# Mutating a minibinder against a Micrococcales DUF4145 protein

The target is a DUF4145 domain-containing protein from Micrococcales.

Target sequence (possibly a single domain): MTFGPHPTAWTFALDKRSTHSSIVVTGNESGPIFMTPETVSVHAQTFPRTTSTPANVAALLQLSVDLLETSVIHYEFAALAMEKSLQAVEAALRHRFTAGKNTTYSQLIARFQRETDPESDVVETLTFARELRNMAAHPMTAPAFPIVVTVSSVRRSHDLVAEIFPEL

Starting binder: MSPKEEFKEIAKEFLKFLQEFLRELLDSDDLDDEDDDRLDKIFNQIRYEIRQAYLLFLYIGDFGKEEFYNFFEAIFEKIKRFL

The two are predicted to dock like this:
């Protein structure tokens, strides 16, 4: 019989590439914070989420965060996290316009621009999301990005979904 | 100078640096046709990764010169491990 806290859940060695990365999450409190599942989780709690976001889109965003948290153990999960977050942006547009698979991403962006008249940087950022999604659709090795760049991309995808489904 | 222009200039600087580094390796007598093909594949993959980085930095929107240099330094470290 065991009494006390649960045994340590993590028995895996950290990926070497994770030890060369940090999240700069502080301005003036304590300096840079190293990436761990806990520090990634705390940082990801700051990403915007709206109650108007459909459950299937929110699930893709949550999967991207879960993959990001796990990437400290297996660095290739960072690339998957980015891919899932980009899929969430596209799914958000499809859901907003009840669009089927025959509607192109470019058509979805054009419709969003026409119907909501967003700030010009939002449309430009959606265009970059589309181009990145197109590149991610091809088999490739994990990119040489610091994980902090991947974390920022997942945050940006949350920002875009919140633009597509704003809080009322 | 815009971040787009800064990235492009640093990318040009990096590619010139990499070409000089690889030329010094190619002056070695131990390089063969398989090594040339491998280097071409590495160089094409690097151009693809630079394009990806460009789009990613534009998507994120809040990175600048230091992040660009860190990316290219990471690329060069990755290349050195292949060689």
């Amino acid at each position: 019989m065991t009494f006390g806290p649960h045994p340590t859940a993590w028995t895996f060695a950290l990926d070497k590439r994770s030890t060369h990365s940090s999240i700069v999450v502080t301005g003036n409190e304590s300096g840079p914070i190293f990436m761990t599942p806990e520090t990634v989780s705390v940082h990801a709690q700051t990403f915007p989420r709206t109650t108007s976001t459909p459950a299937n889109v929110a699930a893709l965003l949550q999967l991207s965060v879960d993959l990001l948290e796990t990437s400290v153990i297996h660095y290739e999960f960072a690339a998957l996290a980015m891919e899932k977050s980009l899929q969430a942006v596209e799914a958000a547009l499809r859901h907003r316009f009840t669009a089927g698979k025959n509607t192109t991403y470019s058509q979805l962006i054009a419709r969003f621009q026409r119907e909501t008249d967003p700030e010009s940087d939002v449309v430009e950022t959606l265009t970059f999301a589309r181009e990145l999604r197109n590149m991610a659709a091809h088999p490739m090795t994990a990119p040489a990005f610091p994980i902090v760049v991947t974390v920022s991309s997942v945050r940006r995808s949350h920002d875009l979904v919140a633009e597509i489904f704003p809080e009322l | 100078m815009s971040p787009k222009e800064e990235f492009k200039e640093i990318a040009k600087e990096f590619l010139k640096f990499l070409q000089e580094f690889l030329r010094e390796l190619l002056d070695s007598d131990d390089l063969d046709d398989e090594d040339d093909d491998r280097l071409d594949k590495i160089f094409n993959q690097i151009r693809y990764e630079i394009r990806q980085a460009y789009l990613l930095f534009l998507y994120i929107g809040d990175f600048g010169k230091e992040e660009f240099y860190n990316f290219f330094e990471a690329i060069f470290e990755k290349i050195k491990r292949f060689l």

The structures and binding effects below are model predictions, and experiments might show something different.

## 1. R51F/Y59Q

Both mutations are in binder helix 2. Arg51 forms a salt bridge with target Glu131 and touches Met135. Tyr59 fills a largely hydrophobic target pocket lined by Leu86, Thr125, Phe128, Ala129, Leu132, Ser153, Arg156 and Leu160, and hydrogen-bonds to Ser157.

Predicted affinity falls sharply, with no reliable binding pose. Losing both a charge pair and the pocket's ring could explain it. The starting binder remains the parent.

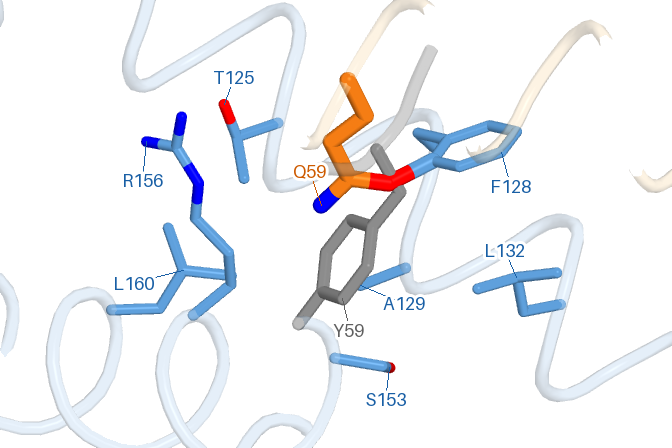
Y59Q near target Phe128, Leu132 and Arg156, with the old side chain gray, the new one orange and target residues blue. Dashes in these pictures mark polar contacts in a single prediction; only those that persist from model to model count as bonds in the text.

## 2. Y59H/K78M

The binder's pocket tyrosine becomes histidine, while Lys78 in helix 3, which only grazes target Thr141 and Ala144, becomes methionine.

The modelled interaction gets much weaker, and the binder has no dependable placement. Histidine is aromatic, but probably too small and polar for this pocket.

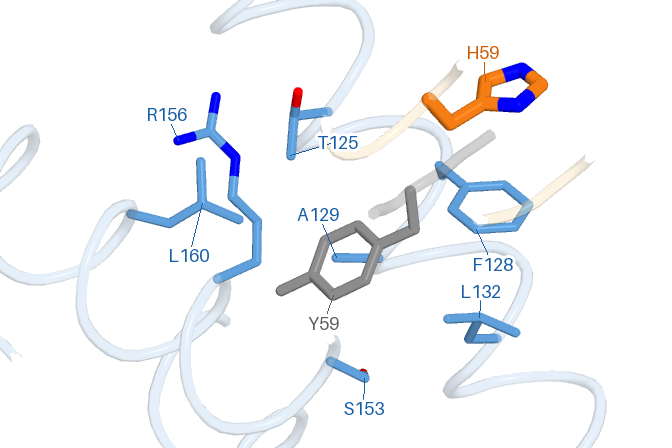
Y59H among target Phe128, Leu132 and Ser153.

## 3. Y48M/A53E

In binder helix 2, Tyr48 rests on target Met135 and hydrogen-bonds to its backbone, while Ala53 sits against target Phe145.

The pair is predicted to be deleterious, and the pose becomes uncertain. Methionine cannot replace the hydroxyl's bond, and glutamate brings charge to a nonpolar face. Either could be responsible.

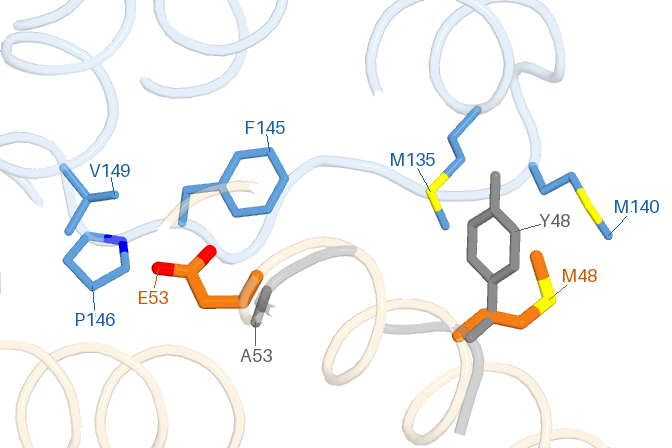
Y48M/A53E beside target Met135 and Phe145.

## 4. Y59W/F71H

Here the pocket tyrosine grows to tryptophan. Binder Phe71, which contacts target Phe145 from helix 3, becomes histidine.

Predicted affinity drops steeply, again without a trustworthy pose. The indole may be too bulky, though the added polarity at 71 could also hurt.

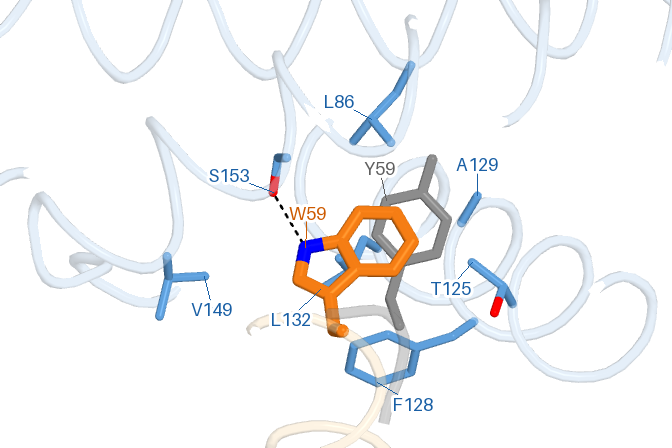
Y59W among target Leu86, Phe128 and Leu132.

## 5. E49Q/F71M

Binder Glu49, in helix 2, only brushes target Thr141 and Ala144. Phe71 lies against target Phe145.

The modelled interaction gets stronger, and this design becomes the parent. Met71 reaches target Pro146 and Val149 as well as Phe145, while Gln49 stays peripheral. A flexible hydrophobe may follow this surface better than a rigid ring, although removing Glu49's charge could contribute. The gain comes despite the loss of a salt bridge between binder Lys4 and target Glu124.

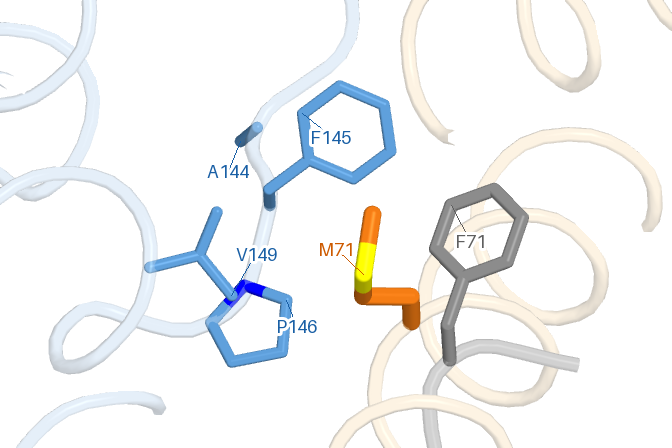
F71M beside target Phe145, Pro146 and Val149.

## 6. K41Q/A74V

Binder Lys41, in helix 2, makes no lasting target contact. Ala74, in helix 3, skims target Ala144, Phe145 and Pro146.

Predicted affinity falls, so the parent stays. Gln41 remains free, Val74 settles on target Pro146, and binder Lys4 and Lys8 both pair with target Glu124. These contacts do not explain the decline.

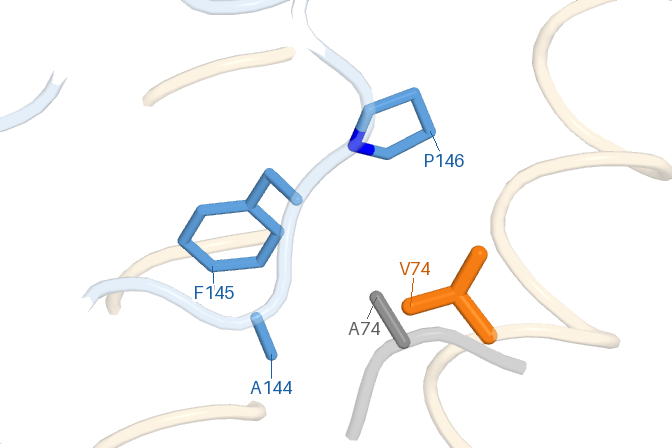
A74V next to target Ala144, Phe145 and Pro146.

## 7. Q49I/G61W

Binder Gln49 lightly touches target Phe145. Gly61, in the loop after helix 2, has no persistent contact.

These mutations are predicted to be strongly deleterious and leave no clear pose. Neither removes a substantial contact, so one possibility is that the loop needs glycine's small size or backbone freedom.

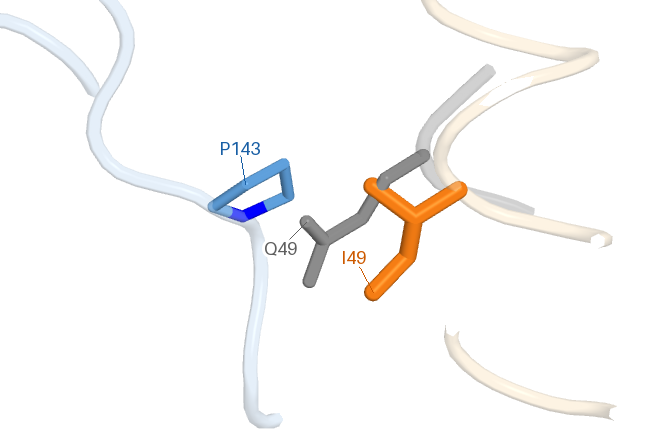
Q49I near target Pro143, with the variant overlaid on the parent's pose.

## 8. Y59S/I60L

Binder Tyr59 occupies the pocket, and its neighbor Ile60 covers target Val149, Ser152 and Ser153. Both hydrogen-bond to target Arg156 through their backbones.

The modelled interaction weakens greatly, and no convincing pose emerges. Serine would leave most of the pocket empty, which probably matters more than swapping isoleucine for its isomer.

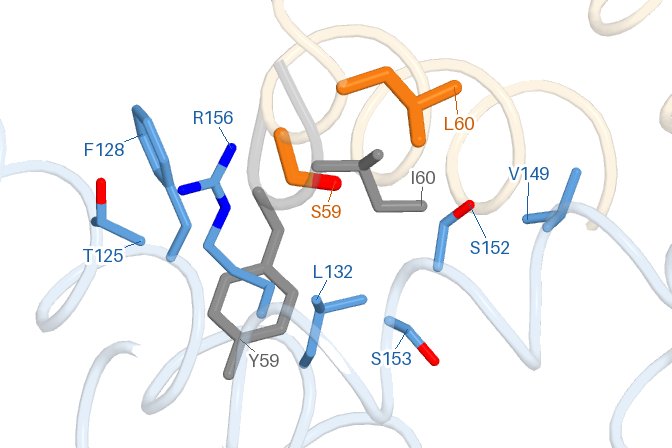
Y59S/I60L near target Phe128, Val149 and Arg156, overlaid on the parent's pose.

## 9. Q45E/L58M

In binder helix 2, Gln45 grazes target Thr141 and Leu58 leans on target Phe128.

Predicted affinity rises, making this the new parent. Glu45 just reaches target His138, and Met58 keeps the Phe128 contact. Binder Leu55 now meets that ring too, and Lys4 touches it while pairing with target Glu124. Better packing around Phe128 is a plausible reason, but neither mutation can be credited alone.

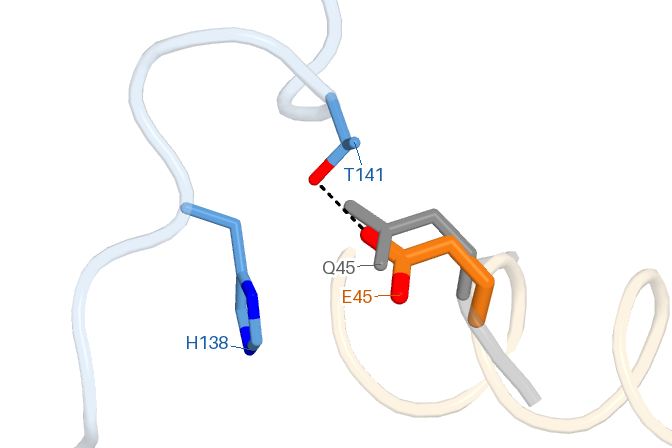
Q45E near target His138 and Thr141.

## 10. Y48E/R51K

Binder Tyr48 now lies across target Met135 and His138. Arg51 touches the same methionine and pairs with target Glu131.

The modelled interaction gets weaker. Glu48 hardly reaches Met135, and Lys51 keeps that contact but loses the salt bridge. Retaining the positive charge is apparently not enough here, and the missing ring probably costs packing.

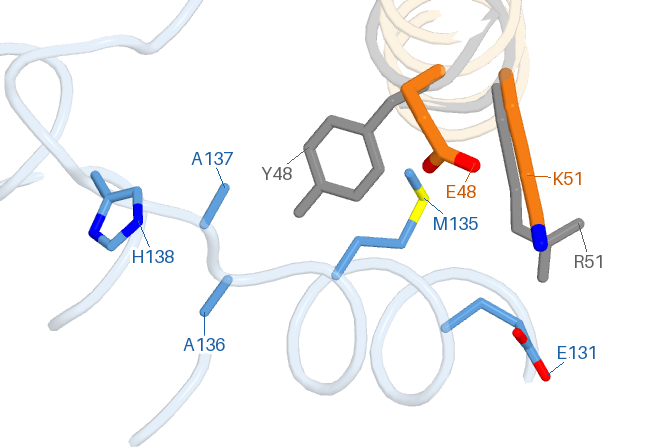
Y48E/R51K beside target Glu131, Met135 and His138.

## 11. K4Y/Y59F

From helix 1, binder Lys4 pairs with target Glu124 and touches Phe128. Tyr59 sits in the pocket, hydrogen-bonded to target Ser157.

Predicted affinity falls a long way, and the pose shifts. Tyr4 makes no stable contact. Phe59 preserves the pocket packing but loses the Ser157 bonds. Either missing polar anchor could account for the result.

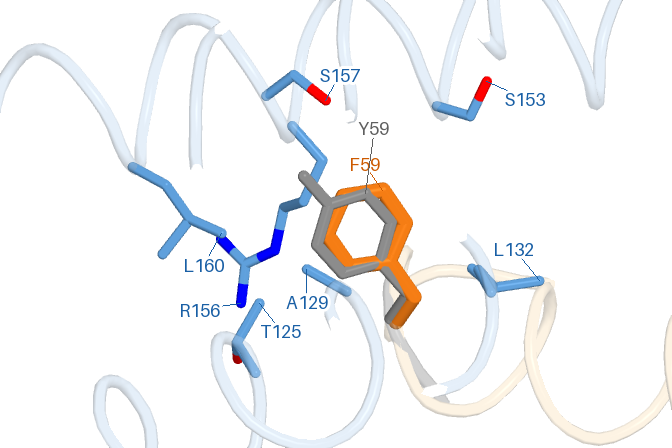
Y59F among target Leu132, Arg156 and Ser157.

## 12. Y59F/A74V

The pocket tyrosine again loses the hydroxyl that bonds to target Ser157. This time the accompanying mutation is at binder Ala74, which brushes target Ala144.

The combination is predicted to be beneficial and becomes the parent. Phe59 fills the pocket, now packing against Ser157, and keeps its backbone bond to Arg156. Val74 only skims target Ala144 and Pro146.

The hydroxyl therefore looks dispensable, which points to K4Y as the likelier problem in design 11. Likewise, K41Q may have been the liability in design 6, though that parent was different.

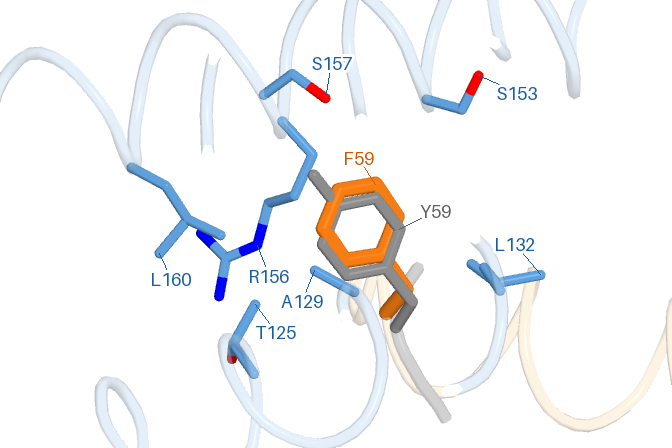
Y59F beside target Ala129, Ser157 and Leu160.

## 13. A53N/N70L

Binder Ala53 now only grazes target Phe145. Asn70, in helix 3, contacts target Trp10.

The modelled interaction gets far weaker. Asn53 presses on Phe145, and Leu70 adds target Pro146 to its Trp10 contact. However, binder Met71 loses Phe145, Lys4 loses Phe128 and Phe59 loses Ser157. The new side chains may crowd this edge and unsettle packing elsewhere.

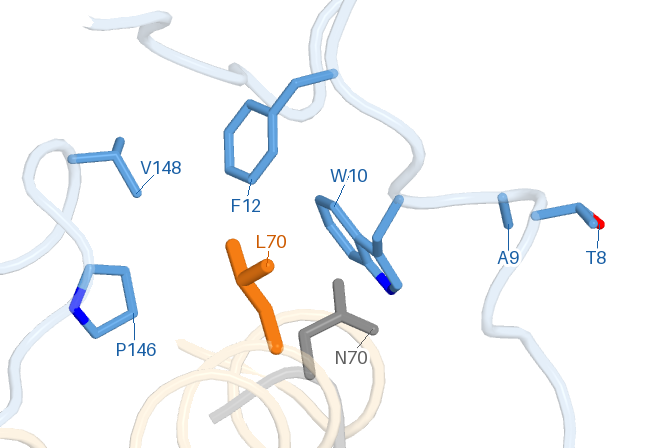
N70L near target Trp10 and Pro146.

## 14. A53N/L56N

Binder Ala53 borders target Phe145. One helical turn along, Leu56 nestles among target Met82, Leu132, Phe145 and Val149.

Predicted affinity plunges. Asn53 touches Phe145 and hydrogen-bonds to the target's Ala144 backbone. Asn56 bonds to target Ser153 but gives up Met82 and Phe145. Binder Lys4 also loses its contacts, and Lys78 approaches the like-charged target Arg17. The new hydrogen bonds seem poor compensation for putting amides in a greasy patch.

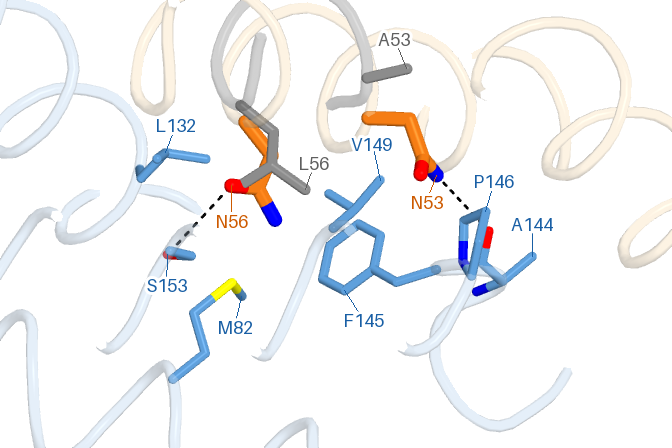
A53N/L56N among target Met82, Ala144, Phe145 and Ser153.

## 15. L31A/L56N

The same replacement of binder Leu56 is paired with a mutation at Leu31, a loop residue with no steady hold on the target.

This is predicted to be deleterious. Ala31 stays off the interface, while Asn56 bonds to target Ser153 and loses Met82. Poorer hydrophobic packing is the likely cause, though L31A could affect the binder's fold.

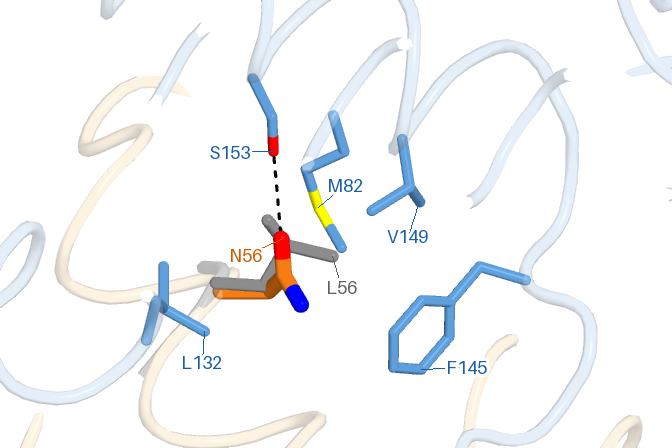
L56N beside target Met82, Phe145 and Ser153.

## 16. F43I/L56N

Binder Phe43, in helix 2, makes no regular target contact, whereas Leu56 spans the patch from target Met82 to Val149.

The modelled interaction weakens. Ile43 gains no contact, and Asn56 again bonds to target Ser153, losing Met82 and Phe145. L56N is never tested alone, but its decline with each different partner suggests that this site prefers a hydrophobe.

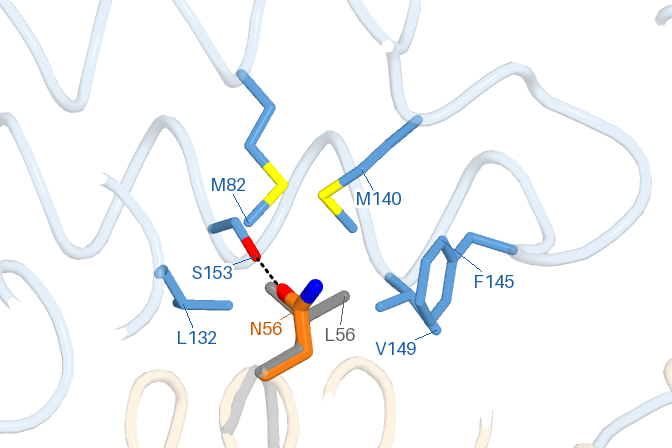
L56N among target Leu132, Val149 and Ser153.

## 17. L55I/F72Y

Binder Leu55 touches target Phe128, Glu131, Leu132 and Met135. In helix 3, Phe72 meets Phe3 of the target's N-terminal tail.

Predicted affinity falls substantially. Ile55 keeps the same neighbors, but Tyr72 loses Phe3. Binder Lys4 also loses its contacts, and Leu56 comes away from target Met82. The added hydroxyl may disrupt packing with the tail, or isoleucine's beta branch may disturb helix 2.

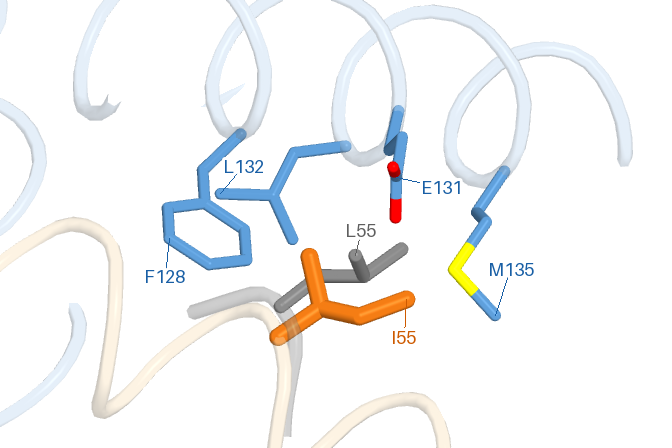
L55I against target Phe128, Glu131, Leu132 and Met135.

## 18. M58L/F63I

Binder Met58, on target Phe128, reverts to leucine. Phe63, in the loop after helix 2, covers target Val149 and Ser152.

The pair is predicted to be highly deleterious. Leu58 still touches Phe128, but Ile63 scarcely reaches Val149, and binder Lys4, Leu56 and Phe59 each lose some packing. Isoleucine probably lacks the ring's reach, and the reversion may undo part of design 9's gain.

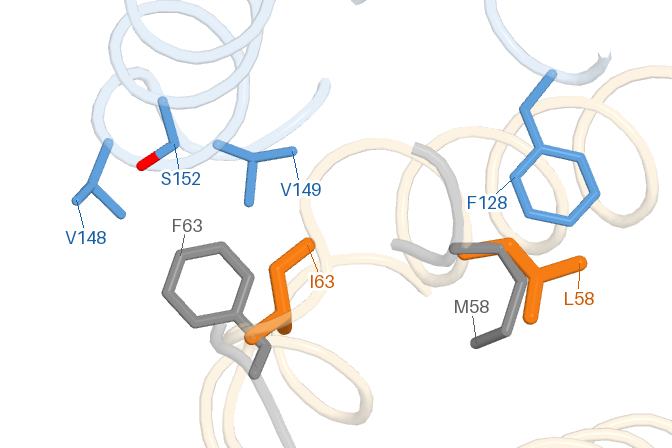
M58L/F63I near target Phe128, Val149 and Ser152.

## What the predictions favor

The best binder is design 12, carrying Q45E/E49Q/L58M/Y59F/F71M/A74V. Its predicted affinity is far above the starting binder's, and its interface is modelled with confidence.

Final sequence: MSPKEEFKEIAKEFLKFLQEFLRELLDSDDLDDEDDDRLDKIFNEIRYQIRQAYLLFMFIGDFGKEEFYNMFEVIFEKIKRFL

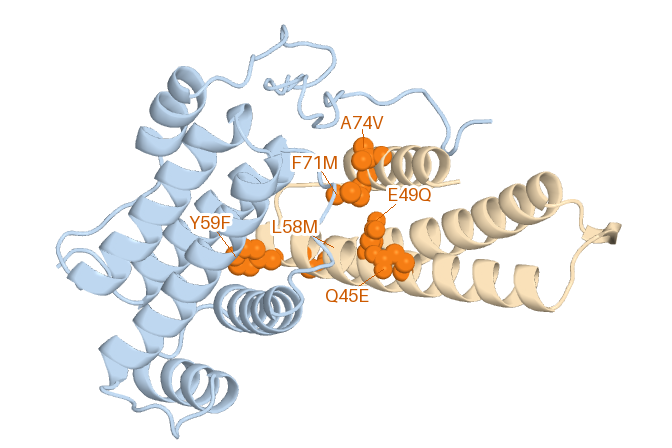
The final complex, with the target pale blue, the binder pale orange and side chains that differ from the start as orange spheres.

Since mutations came in pairs, individual preferences are inferences. The predictions favor a hydrophobic core centered on binder helix 2. Position 59 wants phenylalanine or tyrosine for the pocket around target Leu132. Leu55, Leu56, Ile60 and the ring of Phe63 extend that packing, and flexible methionines at 58 and 71 appear to suit target Phe128 and Phe145.

Around this core, the models favor binder Lys4 and Arg51 opposite target Glu124 and Glu131, and an aromatic at 48 over target Met135. Binder Phe14, Phe17, Phe21, Tyr69 and Phe72 cradle the target's N-terminal tail, though only Phe72 was varied.

The predictions argue against smaller, more polar or bulkier rings at binder position 59, as well as short polar side chains there. They also disfavor larger polar residues at 53, tryptophan at 61, and trading Leu56's hydrophobic packing for a hydrogen bond.